A site that mixes exposed aromatic rings with lysine and arginine asks a binder to cover nonpolar surface while giving the nearby positive charges suitable partners. Here that site belongs to a eukaryotic acylphosphatase, and the binder is an antibody Fv. All structures and binding outcomes come from prediction, not measurement.

Target: MSLVSVEYKVFGRVQGVFFRKYTAQTAKALRLVGWVKNEDDGTVVGVIQGKESSVEKMKDWLSKEGSPKSSINKCEFRNEKTIREFDFDEFIVKK

Starting design: VH: EVQLVQSGAEVKKPGSSVKVSCKASGGTFSDSLISWVRQAPGQGLEWMGVIDPEDGGTNYAQKFQGRVTITADESTSTAYMELSSLRSEDTAVYYCARQPFYASSKDARTYWGQGTLVTVSS VL: NFMLTQPHSVSESPGKTVTISCTRSSGSFFPGLVQWYQQRPGSAPTTVIYDDDKRPSGVPDRFSGSIDSSSNSASLTISGLKTEDEADYYCQSLDLSRNHWVFGGGTKLTVL

Folding the sequences together gives this model.
């Protein structure tokens, strides 16, 4: 089993549309850990960690779906790497 | 312990408005979504809408769109629901409900206010 | 859009087990979105199950929740029935496509 960590940044109309709530719900359903946060520049950022297959599903969601009222322009991923252990106990929303 | 305390019962005339308050204590107010749910006499639960207190985002059931306004004041940990153009069919008990959706809470149950009876009669 | 359908009423004797169904009309349940509420006459609802099958602290372990994908149903099971369990029970889930709560119609449980 390969564990993956990746950082993400989502651009578009992604604040004030329950995006962080839906990110947390989706991540927890996929058994992912990490966090999500609104940035002052209007983006949503965070970290996800988990099984490679679950991380790939989450990347697809962050890039293409989002919350119902959101409009995603693009999603950037960086520092994607294999990890041996999780850096987080759960998935949380940061302020 | 999380508690939600709502404002008292109201008697209103048709065509008027009502504003119900819901003060939260315990936990962090902005870590939760606040929904409003009503229950007409002898009927089931009917969802009206939701607010995210942290950024003010709202979403309303289609039935109430244009008549309901949900707001929140993070500094007082209080959510409000205002329903306008009241009709007799709006007679119901109105509940606020708080779902801890963020954060690391081990007990993420929905918490319910005690309910506020709004009676609309001429 | 989907509906959640519950039986109107169920009854069973003290000490026995009852299961209340909550059938989703279209689409599959998304993991972790089903809540179950107990409402006694004249009182506000209280949560007996969250996240499909998790029990809040203080709720007796005779309450359990489950999802059956083959019947597209959520279930609340109450074993060792007590007269104090007599109440209305509602299932609720989130319609992810609209960010709307959806309630079942409620089930009156009578403990004979």
């Amino acid at each position: 089993m390969s564990l993956v960590s990746v950082e993400y940044k989502v651009f578009g109309r992604v604040q004030g549309v329950f995006f962080r709530k839906y990110t947390a719900q989706t991540a927890k359903a996929l058994r992912l850990v990490g966090w999500v946060k609104n940035e002052d520049d209007g983006t949503v950022v965070g970290v996800i960690q988990g099984k490679e297959s679950s991380v790939e599903k989450m990347k697809d969601w962050l890039s293409k779906e989002g919350s119902p009222k959101s409009s995603i322009n693009k999603c950037e991923f960086r520092n994607e790497k294999t990890i041996r252990e999780f850096d987080f106990d759960e998935f949380i929303v940061k302020k | 312990e999380v508690q939600l305390v709502q404002s008292g019962a109201e008697v209103k005339k048709p065509g008027s408005s009502v504003k119900v308050s819901c003060k939260a204590s315990g936990g962090t107010f902005s870590d939760s979504l606040i929904s409003w749910v009503r229950q007409a006499p002898g009927q089931g639960l009917e969802w009206m809408g939701v607010i995210d207190p942290e950024d003010g985002g709202t979403n309303y059931a289609q039935k109430f769109q244009g008549r309901v306004t949900i707001t929140a004041d993070e500094s007082t940990s209080t959510a409000y629901m205002e329903l306008s153009s009241l009709r007799s069919e709006d007679t119901a008990v109105y509940y606020c409900a708080r779902q801890p959706f963020y954060a690391s809470s081990k007990d993420a149950r929905t918490y319910w206010g005690q309910g506020t009876l709004v009676t609309v009669s001429s | 859009n989907f509906m959640l359908t519950q039986p109107h009423s169920v009854s069973e004797s003290p000490g026995k087990t009852v299961t209340i169904s909550c059938t989703r009309s279209s689409g599959s349940f998304f993991p972790g979105l089903v809540q179950w509420y107990q409402q006694r006459p004249g009182s506000a609802p209280t949560t007996v199950i969250y996240d499909d099958d998790k029990r809040p602290s203080g709720v007796p372990d005779r309450f359990s929740g489950s999802i059956d994908s083959s019947s597209n149903s959520a279930s609340l099971t109450i074993s060792g029935l007590k007269t104090e369990d007599e109440a209305d029970y509602y299932c609720q889930s989130l319609d992810l496509s609209r960010n709307h709560w959806v309630f079942g119609g409620g089930t009156k449980l009578t403990v004979l």

Numbering runs sequentially along each chain. Binder residues are marked heavy or light, and unmarked residues belong to the target.

Where heavy G57A, heavy Y102G and light N99F are made, predicted affinity climbs. Heavy Ala57 settles against Gly16 and Phe18, which glycine only grazed. Heavy Gly102 trades the tyrosine's packing against Arg20 and Val93 for a backbone hydrogen bond to Gln25. Light Phe99 gives up hydrogen bonding to Tyr22 but contacts both that ring and Phe18. The credit cannot be divided, and all three substitutions enter the running best.

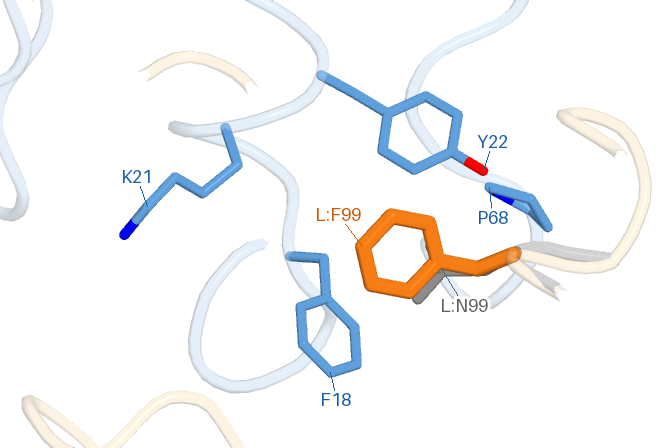
Light N99F, with the old side chain gray, the new one orange, and target Phe18, Lys21, Tyr22 and Pro68 blue. Dashes in these pictures mark polar contacts in a single prediction; the text counts only contacts that most of the models share.

Predicted affinity following heavy L33Q and A57N turns out far lower. The old side chains both lie against Phe18, and the variant cannot be placed reliably on the target. Polar amides plausibly make a poor cover for that ring.

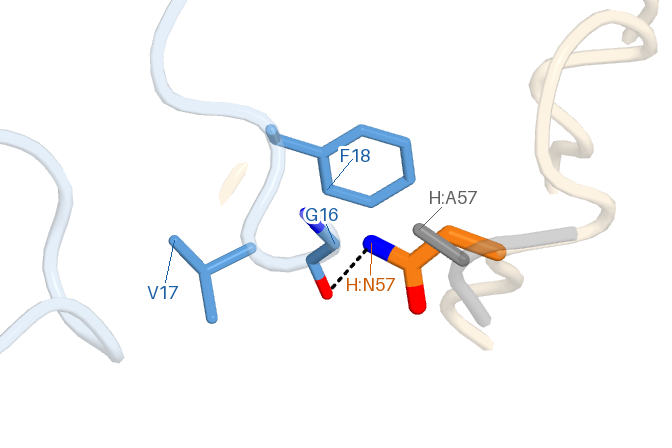
Heavy A57N with target Gly16, Val17 and Phe18.

For the binder carrying heavy S30I and G102A, modeled association is disfavored relative to the running best. Heavy Ile30 gains packing against Lys95, but heavy Ala102 loses the bond to Gln25, and heavy Phe101 leaves Tyr22. Even a methyl group may disturb this stretch of CDR-H3.

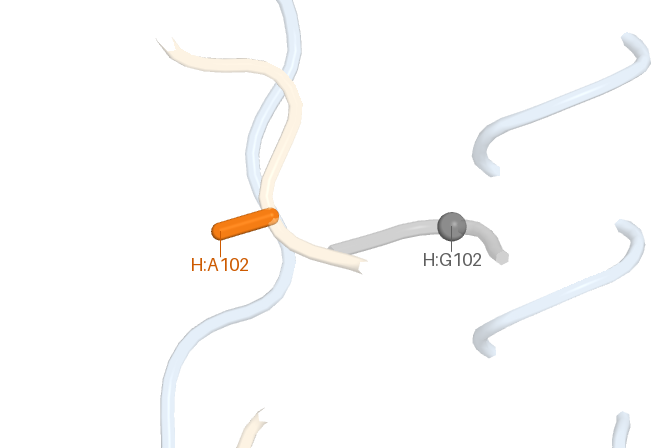
Heavy G102A, with the old binder laid onto the new pose and no target residue close enough to draw.

The computed change in binding for heavy D52F, heavy E54D and light R98T is a large decrease. In the running best, heavy Asp52 pairs with Lys21 and heavy Glu54 with Arg20, while light Arg98 only brushes Pro68. No dependable complex emerges, so the loss of an acid beside Lys21 is only a suspected cause.

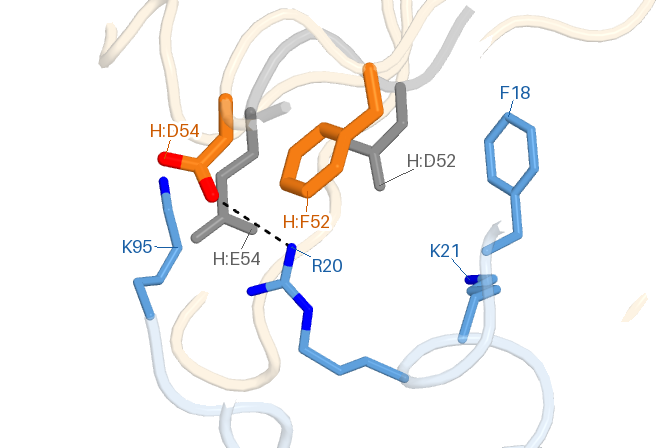
Heavy D52F and E54D with target Phe18, Arg20, Lys21 and Lys95.

The modeled complex suggests that heavy R109A with light R98F tightens binding. Neither new residue touches the target steadily, and the old ones offered only a glancing contact with Pro68, so contacts do not explain the gain. Shedding two positive charges may suit this basic site. Both substitutions carry forward.

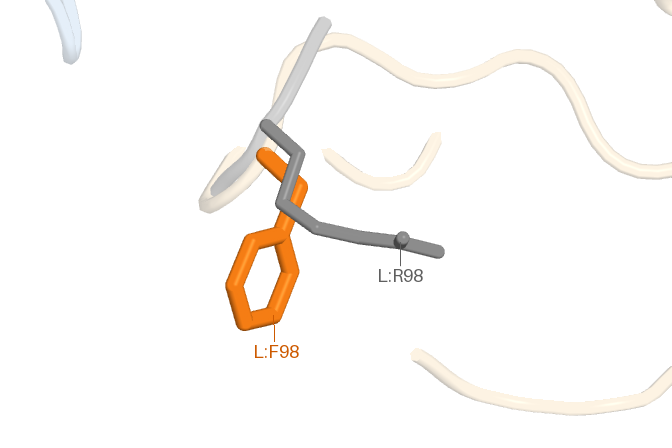
Light R98F, with no target residue close enough to draw.

With heavy G102H and light D51Y, expected affinity falls sharply. Heavy His102 loses the backbone bond to Gln25, and light Tyr51 merely skims Lys28, where aspartate formed a salt bridge. New polar contacts from CDR-H2 to Arg20 and Gly16 apparently cannot compensate.

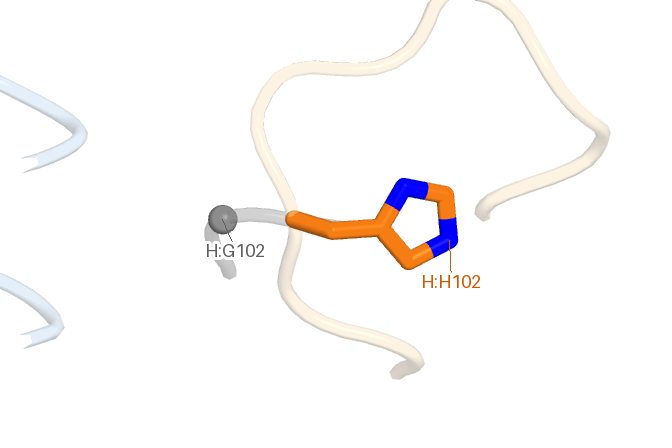
Heavy G102H, with the old binder overlaid on the new pose and no target residue within drawing range.

Following heavy E54D and P100G, computed affinity comes out higher. The shorter heavy Asp54 keeps the salt bridge to Arg20, heavy Gly100 lightly touches Gln25, and heavy Ser105 gains a backbone hydrogen bond to Glu90. Removing proline may let CDR-H3 settle better, though neither substitution is isolated. Both join the running best.

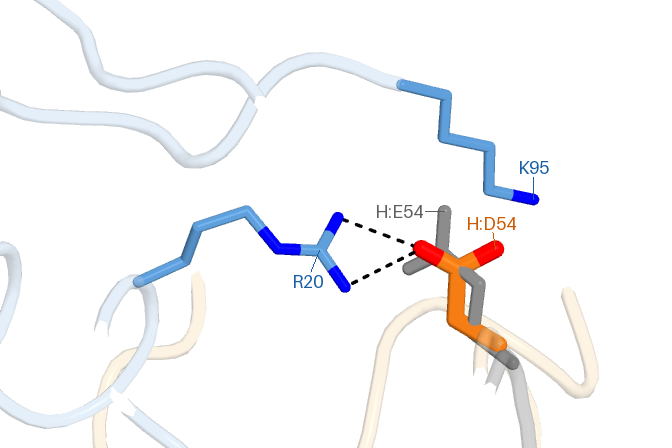
Heavy E54D with target Arg20 and Lys95.

For the variant with light L33A, L96I and F99N, predicted association is strongly disfavored. Light Ala33 no longer reaches Gln25, and light Asn99 keeps Tyr22 but loses Phe18. Light Ile96 retains leucine's contacts with Tyr22. Thinner packing may be responsible, along with lost heavy-chain bonds to Lys69 and Glu90.

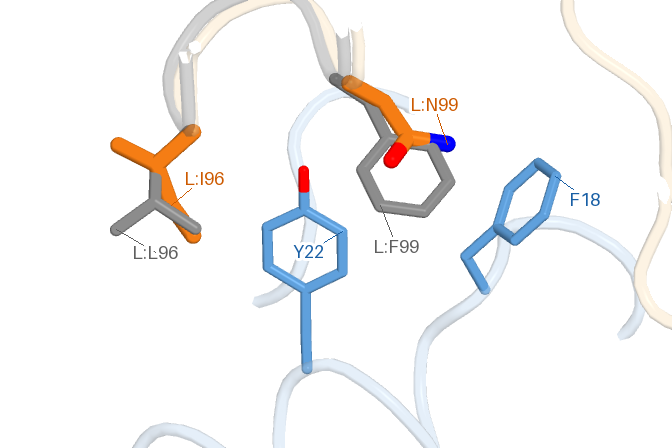
Light L96I and F99N with target Phe18 and Tyr22.

Heavy G102Y with light F99N gives a decrease in computed binding. Both restore starting residues. Heavy Tyr102 rests on Ala24 instead of bonding to Gln25, while light Asn99 hydrogen-bonds to Tyr22 but releases Phe18. This supports a role for at least one of these positions in the first variant's gain.

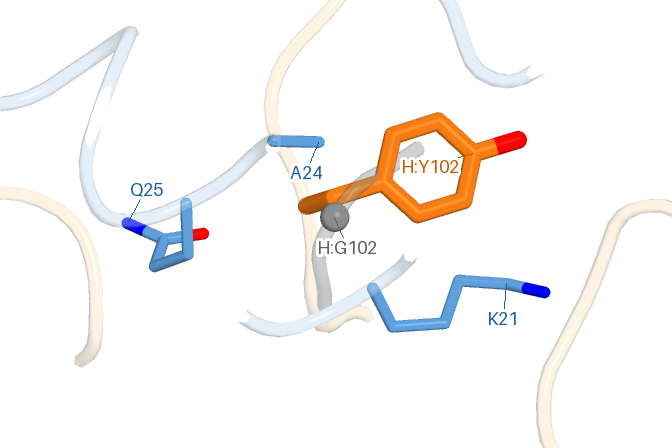
Heavy G102Y with target Lys21, Ala24 and Gln25.

Modeling suggests that light L96I with F99T greatly loosens binding. Light Ile96 now loses Tyr22 altogether, and light Thr99 holds Tyr22 but not Phe18. Heavy Phe101 also parts from Tyr22, and heavy Gly102 from Gln25. Two beta-branched residues may reshape CDR-L3 enough to unsettle the neighboring loop.

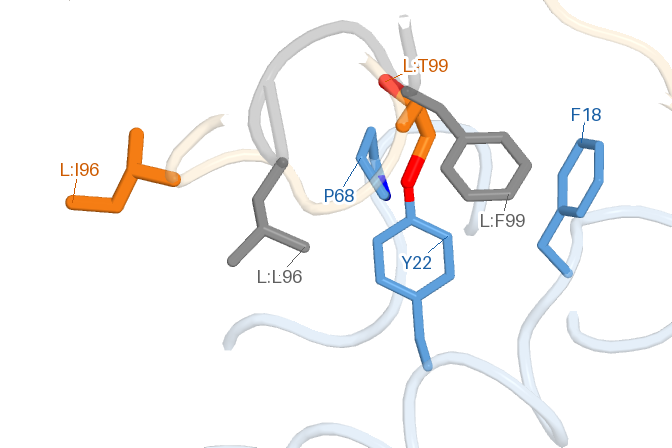
Light F99T and L96I with target Phe18, Tyr22 and Pro68.

Where light F99N and H100N are made, predicted affinity is about preserved. This time light Asn99 contacts both Phe18 and Tyr22 and hydrogen-bonds to the latter, while light position 100 stays off the target. Reaching both rings may therefore matter more than being aromatic. The running best is unchanged.

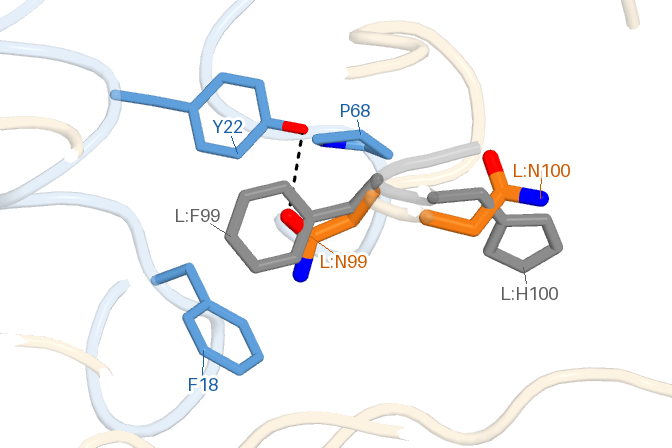
Light F99N and H100N with target Phe18, Tyr22 and Pro68.

Modeled affinity after heavy S32Q, heavy A57H and light L96W turns out lower. Light Trp96 keeps Tyr22 and adds Gln25, and heavy Gln32 drops a marginal contact with Lys21. Heavy His57 and heavy Leu33 both lose Phe18, and heavy Asp31 and Asp55 lose their salt bridges. Histidine may be too bulky for alanine's place.

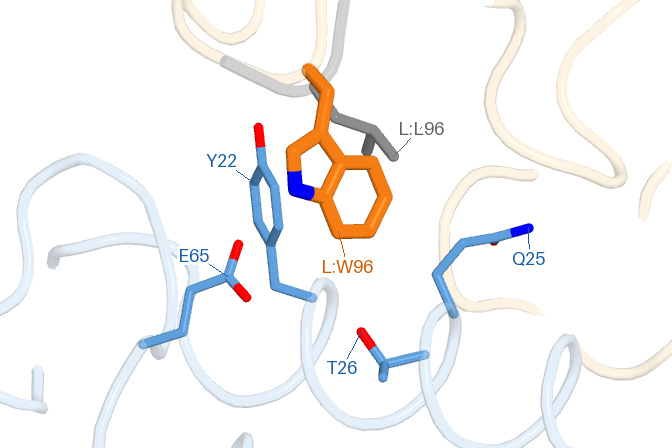
Light L96W with target Tyr22, Gln25, Thr26 and Glu65.

With heavy S30R and N59I, association is predicted to be much less favorable. Heavy Arg30 forfeits serine's hydrogen bond to Lys95 and brings like charges close. Heavy Ile59 still meets Phe18 but cannot accept a side-chain hydrogen bond from Lys69. Depriving two lysines of partners probably outweighs the contacts gained at Gln25 and Lys28.

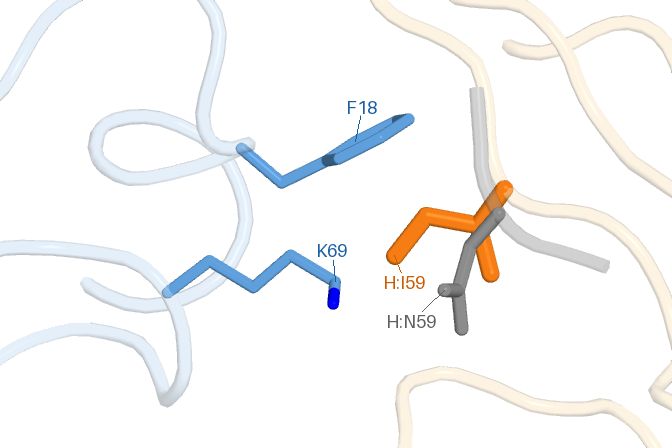
Heavy N59I with target Phe18 and Lys69.

The expected effect of heavy D52S and F101Y is a large decrease in binding. Heavy Ser52 stays against Phe18 without the salt bridge to Lys21. Heavy Tyr101 keeps only Lys21, where phenylalanine also spanned Tyr22 and Gln25. The missing charge, the added hydroxyl or both could be at fault.

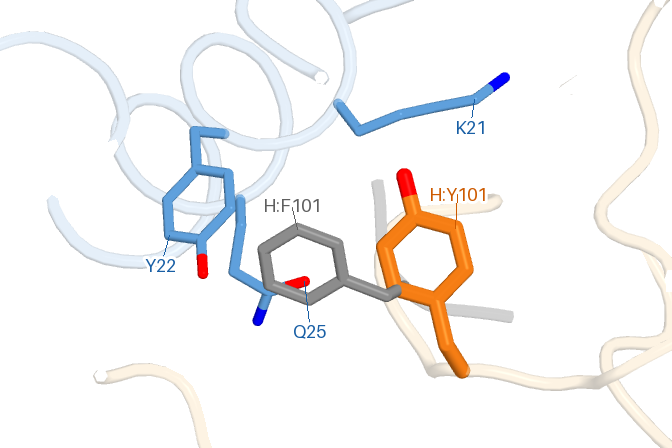
Heavy F101Y with target Lys21, Tyr22 and Gln25.

The modeled complex indicates that heavy G102E with light L33Y and L96R loosens binding severely. Heavy Glu102 exchanges the Gln25 bond for a salt bridge to Lys28, and light Tyr33 adds a hydrogen bond to Gln25. However, light Arg96 and heavy Phe101 stop packing against Tyr22, and heavy Leu33 leaves Phe18. New polar contacts seem a poor trade for covered rings.

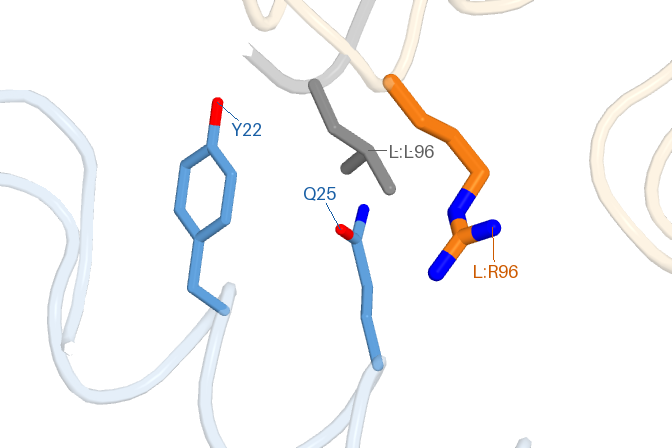
Light L96R with target Tyr22 and Gln25.

With heavy D55S and light L96M, computed affinity holds roughly steady. Light Met96 reproduces leucine's contacts with Tyr22. Heavy Ser55 gives up the bonds to Gly16 and Arg20, and heavy Asp52 loses its bridge to Lys21. The contacts do not explain why this costs so little. Neither substitution is kept.

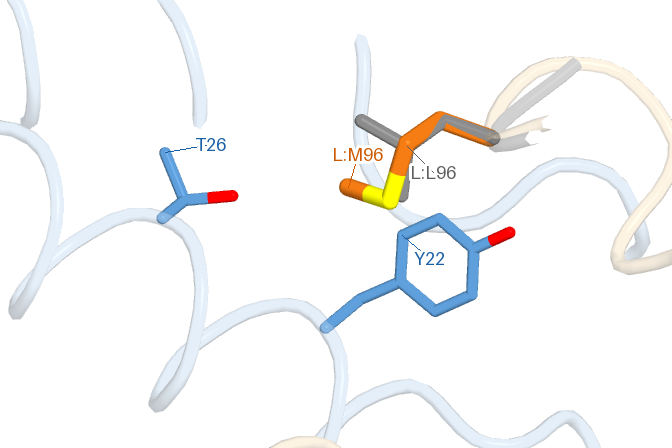
Light L96M with target Tyr22 and Thr26.

The best design overall is the seventh variant, which carries heavy E54D, G57A, P100G, Y102G and R109A with light R98F and N99F. It is predicted to bind far better than the start, through a confidently modeled interface.

Final design: VH: EVQLVQSGAEVKKPGSSVKVSCKASGGTFSDSLISWVRQAPGQGLEWMGVIDPDDGATNYAQKFQGRVTITADESTSTAYMELSSLRSEDTAVYYCARQGFGASSKDAATYWGQGTLVTVSS VL: NFMLTQPHSVSESPGKTVTISCTRSSGSFFPGLVQWYQQRPGSAPTTVIYDDDKRPSGVPDRFSGSIDSSSNSASLTISGLKTEDEADYYCQSLDLSFFHWVFGGGTKLTVL

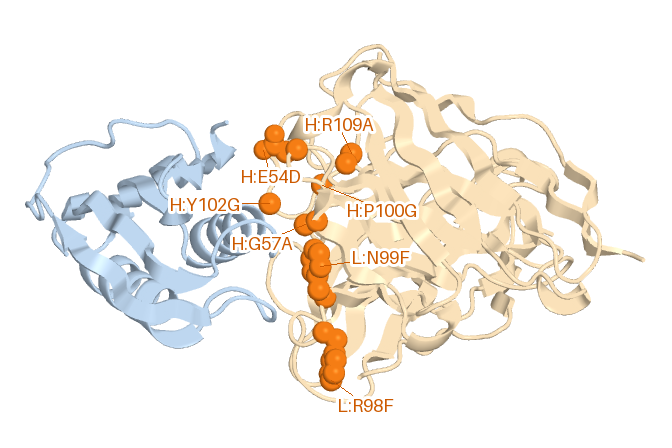
The final complex, with the target pale blue, the binder pale orange and side chains that differ from the start as orange spheres.

The predictions favor a snug, mostly nonpolar cover over Phe18 and Tyr22, built from heavy Leu33, a small heavy Ala57, heavy Phe101 and light Leu96, where methionine also appears tolerated. Light position 99 does best when it reaches both rings, as phenylalanine does and asparagine can alongside light H100N. At Gln25, they favor packing from light Leu33 and a backbone bond from heavy Gly102, with another glycine at heavy position 100.

Around this core, they favor acids and hydrogen-bond acceptors facing the positive charges: heavy Asp52 for Lys21, heavy Asp54 for Arg20, heavy Ser30 and Asp31 for Lys95, and heavy Asn59 for Lys69. Heavy Asp55 seems more dispensable. They disfavor side chains at heavy position 102, surplus arginines, and polar or bulky replacements that uncover the two rings. Because every variant combines substitutions, these preferences for single positions remain inferences.